# Side-chain substitutions in a minibinder against a Brevundimonas LprI family protein

The target was a lysozyme inhibitor LprI family protein from Brevundimonas, or possibly one domain of it: MLIAALLASTVAVAGPDGCEDAVSTVDISACLSGQLERESDRMDSYFAAVIARADELGDRIVGADGPEVVEALQLSQSAWLAYRDAECSATYAWWSDGTIRGPNTLQCRIDLTRERTRHLWSAYLTHADSSPPVLPEPSSPAP

The starting design was a minibinder of 79 residues: SAERDAELEAELQALRAQAERLAQSVSEEALRGLTEILPRLIQIHEEAEDPRLFSQIRDAAMALAQTIVERRRELRAQQ

The two are predicted to dock like this:
């Protein structure tokens, strides 16, 4: 009985998306839009921490221009946002069925945003000497 | 759960009040205290489930980072 397989998913808050129970494309899109907002807010929080840390450390490395590190990070984040939009626009253009374009595009943005948050953490919020990280590792496991 | 998110929101507001108090001083001790708040905001974000709480945490983290940068630069100028 296929019903038994559905009952095997007994954990109410099972996955990071939490959108597996949405029934219509409209409901799926609304749920994924909320997930994207959550992931975007999380990324912004980690990026704020990167900026605060970079400002502290930038002055120690080179006496020239401490603010150049912060500006480079801000430019990097802006360029990444443009990349996410372009990549997920390609995903939207790839699908010929209008009903699936929205959810697939939202999932694309969610996935890339989670990856960016982990990259910001791994690159800028850890220590080379095995000290505990400046911030906790983001909890978004990769499938 | 709604109960856990209510606890996290109360903690968030306490951290915002602490940051606001520390931001009134330009000192190494105040800057250190401000810097220690940021990891706690991120931890709350990792535990929270309500999207409305996420945006409040994001706003707090961004404001805190800006304050940290400003206070550090003010301290440096006083040297």
């Amino acid at each position: 009985m296929l019903i038994a397989a559905l009952l095997a998913s007994t954990v109410a808050v099972a996955g990071p998306d939490g959108c597996e129970d949405a029934v219509s494309t409209v409901d799926i899109s609304a749920c994924l839009s909320g997930q994207l907002e959550r992931e975007s807010d999380r990324m912004d929080s980690y990026f704020a921490a990167v900026i605060a840390r970079a400002d502290e450390l930038g002055d120690r490395i080179v006496g020239a221009d401490g603010p150049e590190v912060v500006e480079a990070l801000q430019l990097s984040q802006s360029a990444w946002l443009a990349y996410r939009d372009a990549e997920c626009s390609a995903t939207y253009a790839w699908w010929s069925d209008g009903t699936i374009r929205g959810p697939n595009t939202l999932q694309c943005r969610i996935d890339l945003t989670r990856e960016r948050t982990r990259h910001l953490w791994s690159a800028y919020l850890t220590h080379a000497d095995s000290s505990p990280p400046v911030l906790p590792e983001p909890s978004s496991p990769a499938p | 759960s709604a109960e856990r998110d209510a606890e996290l929101e109360a903690e968030l507001q306490a951290l915002r009040a602490q940051a606001e108090r520390l931001a009134q001083s330009v000192s190494e001790e105040a800057l250190r205290g401000l810097t220690e708040i940021l990891p706690r905001l991120i931890q709350i974000h990792e535990e929270a489930e309500d999207p409305r709480l996420f945006s409040q945490i994001r706003d707090a983290a961004m404001a805190l980072a800006q304050t940290i940068v400003e206070r550090r630069r003010e301290l440096r100028a006083q040297q």

The site was largely helical. It ran from target R38 and R42, past the acidic D41 and D44 and the small S45, A48, A49 and A52, to an acidic cluster of D55, E56 and D59. Target Y46 and the loop residues L135 and S139 also contributed. The binder met this surface with its second and third helices.

All structures and binding effects described here were computed, not measured in the laboratory. Each design was made from, and compared with, the best one so far, called the reference.

## 1. E to L at position 46

By the calculation, E to L at position 46 appeared to compromise binding severely. In the binder's second helix, E46 had formed a salt bridge with target R42 and hydrogen bonds with target Y46 and S139. With leucine, no reliable complex emerged, presumably because a hydrocarbon side chain can supply neither interaction.

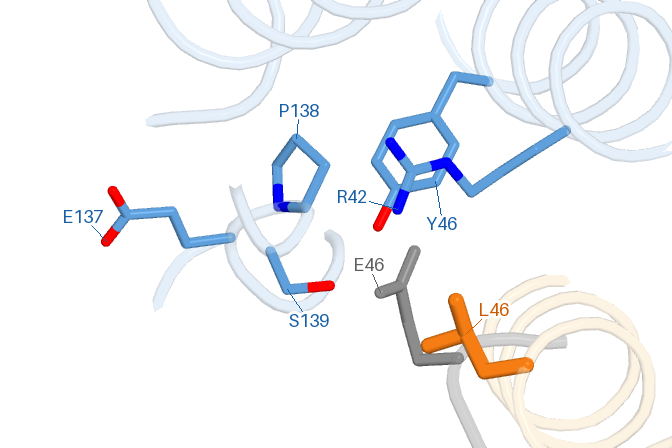
E to L at binder position 46, with the old side chain in gray, the new one in orange, and target residues including R42, Y46 and S139 in blue. Here and below, any dashes link polar atoms that lie close in one sampled model; only those that persist from model to model count as bonds in the text.

## 2. T to R at position 35

In the variant with T to R at position 35, predicted recognition of the target was far better. The threonine, in the second helix, had made no lasting contact. Arginine lay against target E56 and formed a salt bridge with target D59, suggesting that its length and positive charge brought the acidic cluster within reach. Elsewhere, binder H45 gained a hydrogen bond to target S45, and binder E46 and P51 settled against target Y46 and R38, respectively. This design became the reference.

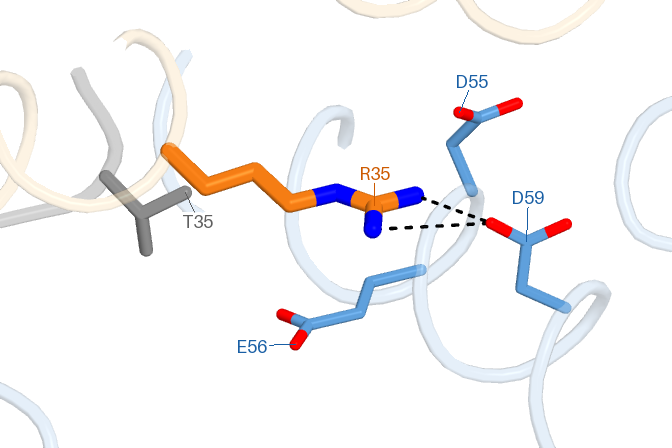
T to R at binder position 35, with target D55, E56 and D59.

## 3. R to Q at position 72

In this binder, R to Q at position 72 sharply reduced predicted binding. From the third helix, R72 had formed salt bridges with both target D55 and D59, whereas glutamine touched only D59, through a hydrogen bond. Binder R76 picked up a bridge to D55, but binder R35 lost its own to D59. A neutral amide seemed a poor replacement for a cation between two carboxylates.

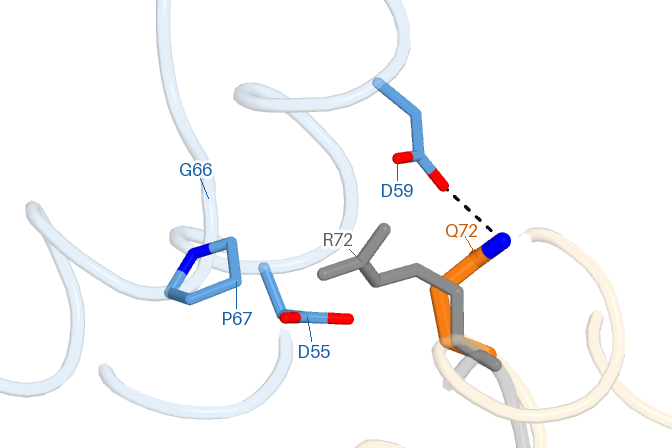
R to Q at binder position 72, with target D55 and D59.

## 4. R to N at position 35

The substitution of R to N at position 35 gave a large loss of predicted affinity. Asparagine, short and uncharged, retained neither arginine's contact with target E56 nor its bridge to D59. Binder H45 and E46 also lost their hydrogen bonds to target S45 and Y46, so the effect apparently spread along the helix.

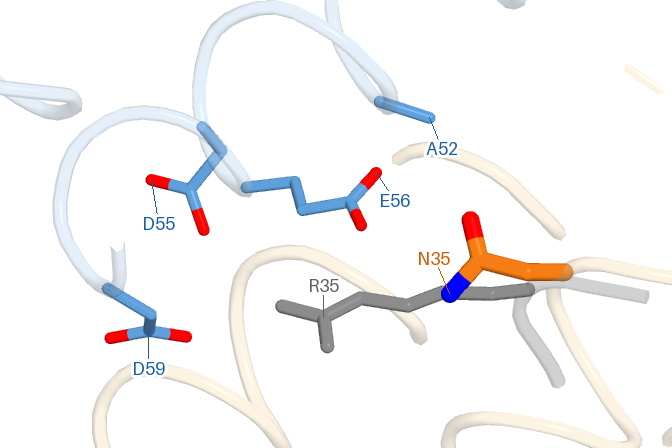
R to N at binder position 35, with target A52, D55, E56 and D59.

## 5. E to R at position 46

For the binder carrying E to R at position 46, modelled association was strongly disfavored relative to the reference. No dependable binding arrangement was found. Glutamate had paired with target R42 and hydrogen-bonded to target Y46 and S139, so reversing its charge probably turned an attraction to R42 into a repulsion.

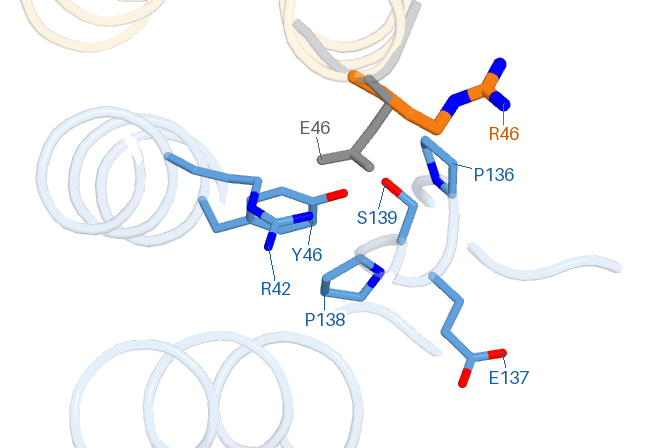
E to R at binder position 46, with the variant laid onto the reference pose beside target R42, Y46 and S139.

## 6. R to Y at position 35

Compared with the reference, the binder carrying R to Y at position 35 showed a steep fall in predicted affinity. Tyrosine rested on target A52 instead of engaging E56 and D59, and binder H45 and E46 lost contacts. A large side chain that reached the target was apparently insufficient without the charge.

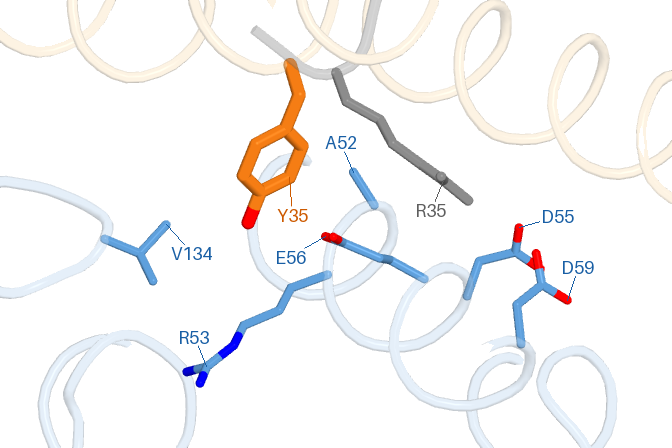
R to Y at binder position 35, with target A52, E56 and D59.

## 7. R to N at position 58

According to the modelling, R to N at position 58 appeared to weaken binding greatly. R58, in the third helix, had lain against target D41 and D44 and formed salt bridges with both. Asparagine lacks both its reach and its charge, which may explain why the variant could not be placed with confidence.

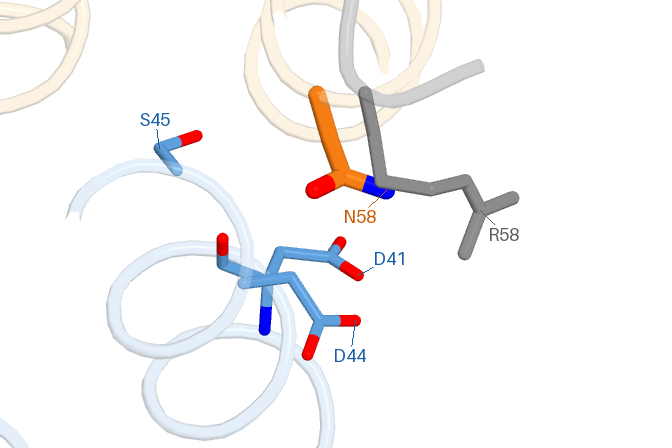
R to N at binder position 58, with target D41, D44 and S45.

## 8. I to G at position 42

In the variant with I to G at position 42, predicted recognition was far poorer. This second-helix isoleucine had nestled against target S45, Y46, L135 and P136. Glycine gave no convincing complex. Removing the side chain probably left a gap in the nonpolar packing, and glycine may also have loosened the helix.

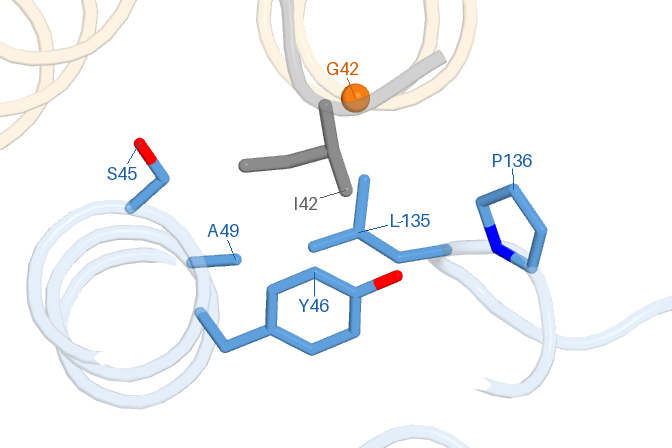
I to G at binder position 42, with target S45, Y46, L135 and P136.

## 9. R to V at position 35

Here, R to V at position 35 reduced computed binding markedly. Arginine's contacts with target E56 and D59 disappeared, and valine made no stable ones of its own. Like the original threonine, it is branched and uncharged, and seemed too short to span the gap.

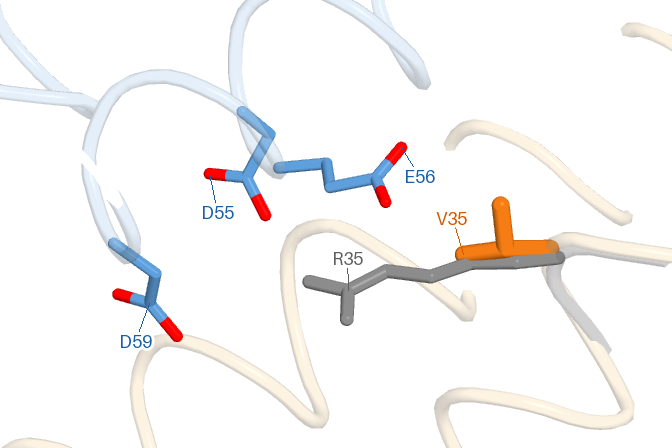
R to V at binder position 35, with target D55, E56 and D59.

## 10. R to L at position 76

The variant with R to L at position 76 suffered a large predicted loss of affinity. Near the end of the third helix, R76 had formed a salt bridge with target D59, which leucine only grazed. Binder R35 also lost its bridge to D59, and binder H45 its contacts with target D41 and S45. Despite its peripheral location, this charge appeared to help hold the wider interface.

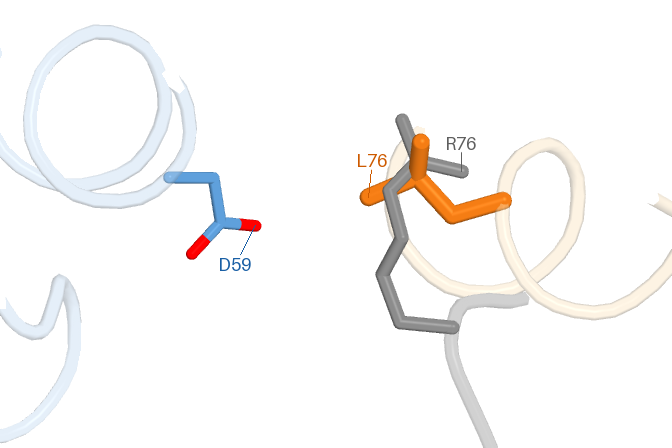
R to L at binder position 76, with target D59.

## 11. R to M at position 58

With R to M at position 58, predicted association was much less favorable than for the reference, and no trustworthy pose emerged. Methionine keeps much of arginine's length and flexibility but cannot form its salt bridges with target D41 and D44. Taken with the asparagine result, this pointed to charge as the missing property.

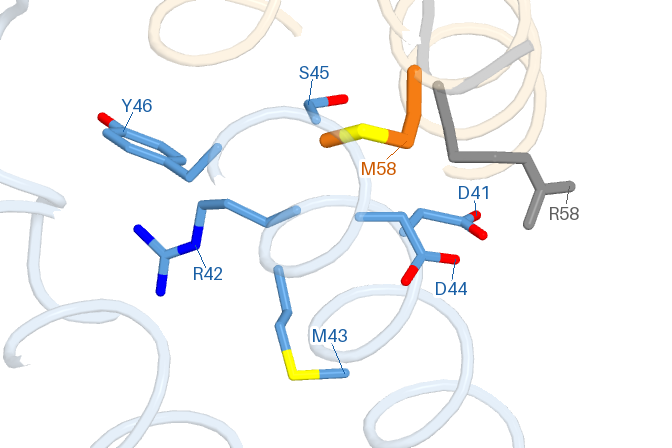
R to M at binder position 58, with the variant laid onto the reference pose beside target D41, D44 and S45.

## 12. I to W at position 42

Relative to the reference, the binder carrying I to W at position 42 lost much of its predicted affinity. It adopted a different pose, with tryptophan hydrogen-bonded to target S78 and lying against S78 and L81. The indole was probably too bulky for the space isoleucine had occupied beside target Y46 and L135.

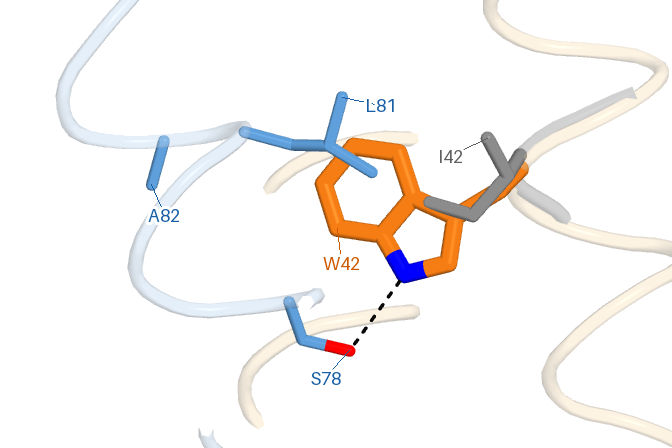
I to W at binder position 42, with the old binder laid onto the new pose beside target S78, L81 and A82.

## 13. R to A at position 35

In the calculation, R to A at position 35 appeared to impair binding badly. Alanine had no persistent contact to replace those with target E56 and D59, and binder E46 and P51 disengaged from target Y46 and R38. Since alanine suits helices well, the missing charged side chain was a likelier cause than helix disruption.

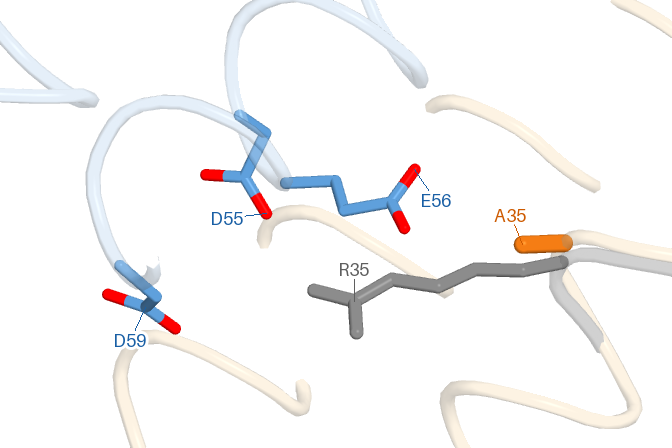
R to A at binder position 35, with target D55, E56 and D59.

## 14. H to Q at position 45

In the variant with H to Q at position 45, predicted recognition was better. Glutamine, in the second helix, kept histidine's hydrogen bond to target S45 but gave up its packing against target D41 and R42. New hydrogen bonds joined the backbone of binder A48 to target R38 and binder S55 to target D41, while binder F54 gained contact with target R42. Against this, binder E46 lost target Y46 and binder I42 lost target P136.

The flexible amide may have let its neighbors settle more favorably, though this mixed exchange did not establish a cause. The design became the reference, carrying both R35 and Q45.

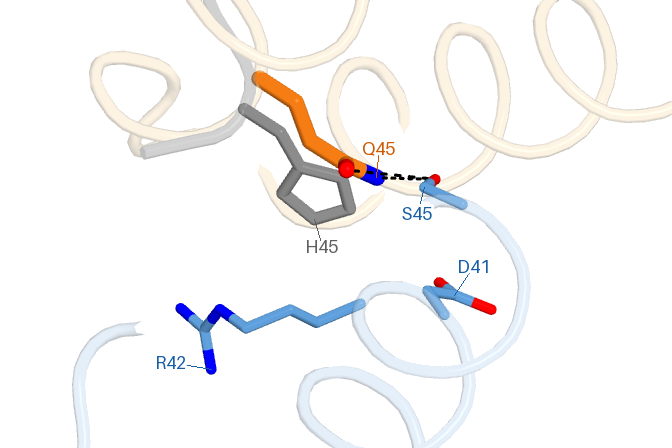
H to Q at binder position 45, with target D41, R42 and S45.

## 15. R to K at position 58

In this binder, R to K at position 58 left predicted binding essentially unaltered. Lysine still lay against target D41 and D44, although it bridged only to D41 and binder S55 lost its hydrogen bond to that residue. A long cation thus seemed sufficient, even with one salt bridge. The reference kept its arginine.

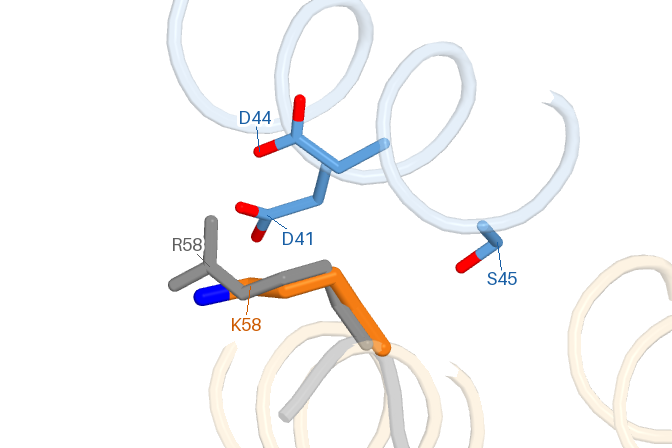
R to K at binder position 58, with target D41, D44 and S45.

## 16. A to L at position 65

The substitution of A to L at position 65 gave near parity in predicted affinity. In the third helix, alanine had touched only target A48, whereas leucine also reached target I51 and A52. However, binder M62 and V69 lost their packing against target D44 and D55, and binder R35 came close to the like-charged target R60. These changes may have offset the added nonpolar contact, and leucine was not carried forward.

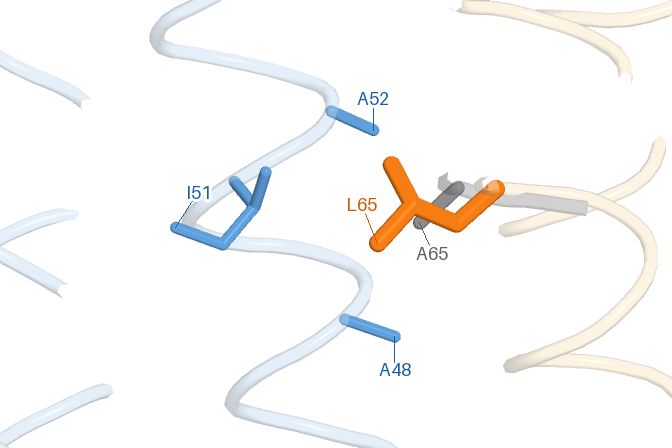
A to L at binder position 65, with target A48, I51 and A52.

## 17. I to V at position 42

For the binder carrying I to V at position 42, modelled association was on par with the reference. Valine, one carbon smaller, preserved the contacts with target S45, Y46 and L135. Unlike glycine or tryptophan, it apparently fitted the available space well enough. The reference retained isoleucine.

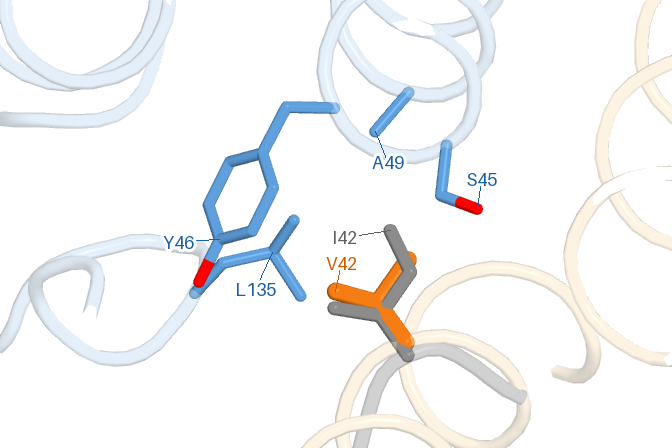
I to V at binder position 42, with target S45, Y46 and L135.

## 18. S to E at position 55

Compared with the reference, the binder carrying S to E at position 55 showed little change in predicted affinity. This third-helix serine had hydrogen-bonded to target D41. Glutamate merely rested against D41 and approached the like-charged target E37, so the contacts did not explain why it was tolerated. Serine was kept.

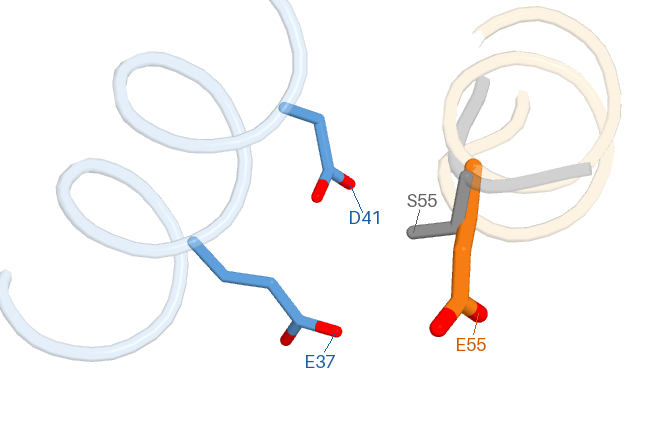
S to E at binder position 55, with target E37 and D41.

## 19. E to W at position 46

By the modelling, E to W at position 46 appeared to damage binding severely, leaving no credible pose. Glutamate's salt bridge with target R42 and hydrogen bond to target S139 had no evident replacement. Tryptophan's bulk may have contributed, but loss of the carboxylate was the feature it shared with leucine and arginine.

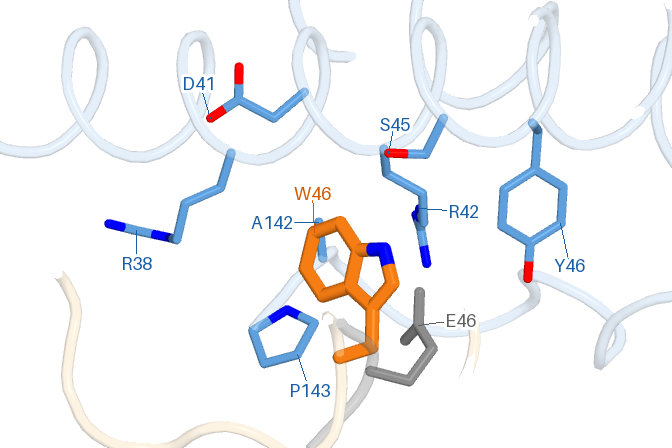
E to W at binder position 46, with target residues including R42, S45 and Y46.

## The resulting design and the preferences of the site

The best design combined T to R at position 35 with H to Q at position 45. Its interface was modelled with confidence, and it was predicted to bind far better than the starting design.

Its sequence was: SAERDAELEAELQALRAQAERLAQSVSEEALRGLREILPRLIQIQEEAEDPRLFSQIRDAAMALAQTIVERRRELRAQQ

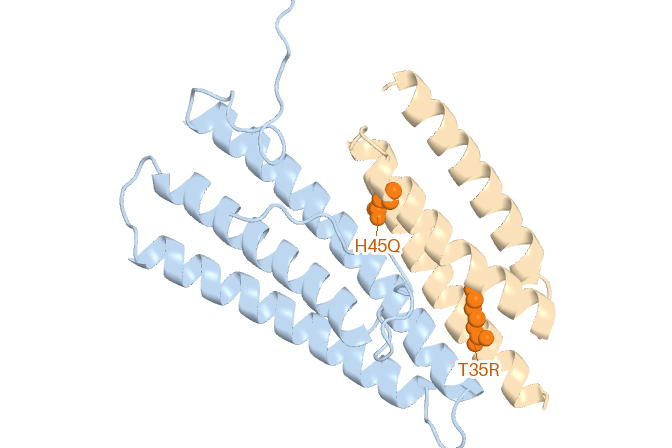
The whole final complex, with the target in pale blue, the binder in pale orange and the side chains that differ from the start as orange spheres.

The predictions favored, above all, charges complementary to each part of the site. The target's D55, E56 and D59 cluster was best met by arginines at binder positions 35, 72 and 76. Target D41 and D44 called for arginine or lysine at binder position 58, while target R42 and S139 called for glutamate at binder position 46.

Among the uncharged contacts, the predictions favored a medium-sized branched side chain, isoleucine or valine, at binder position 42, against target Y46 and L135. Glutamine was preferred to histidine at binder position 45, facing target S45. Binder positions 55 and 65 each tolerated the one larger residue tried, without benefit. The changes to avoid were neutralizing any of the five charged positions, reversing the charge at position 46, and either emptying or overfilling the space at position 42.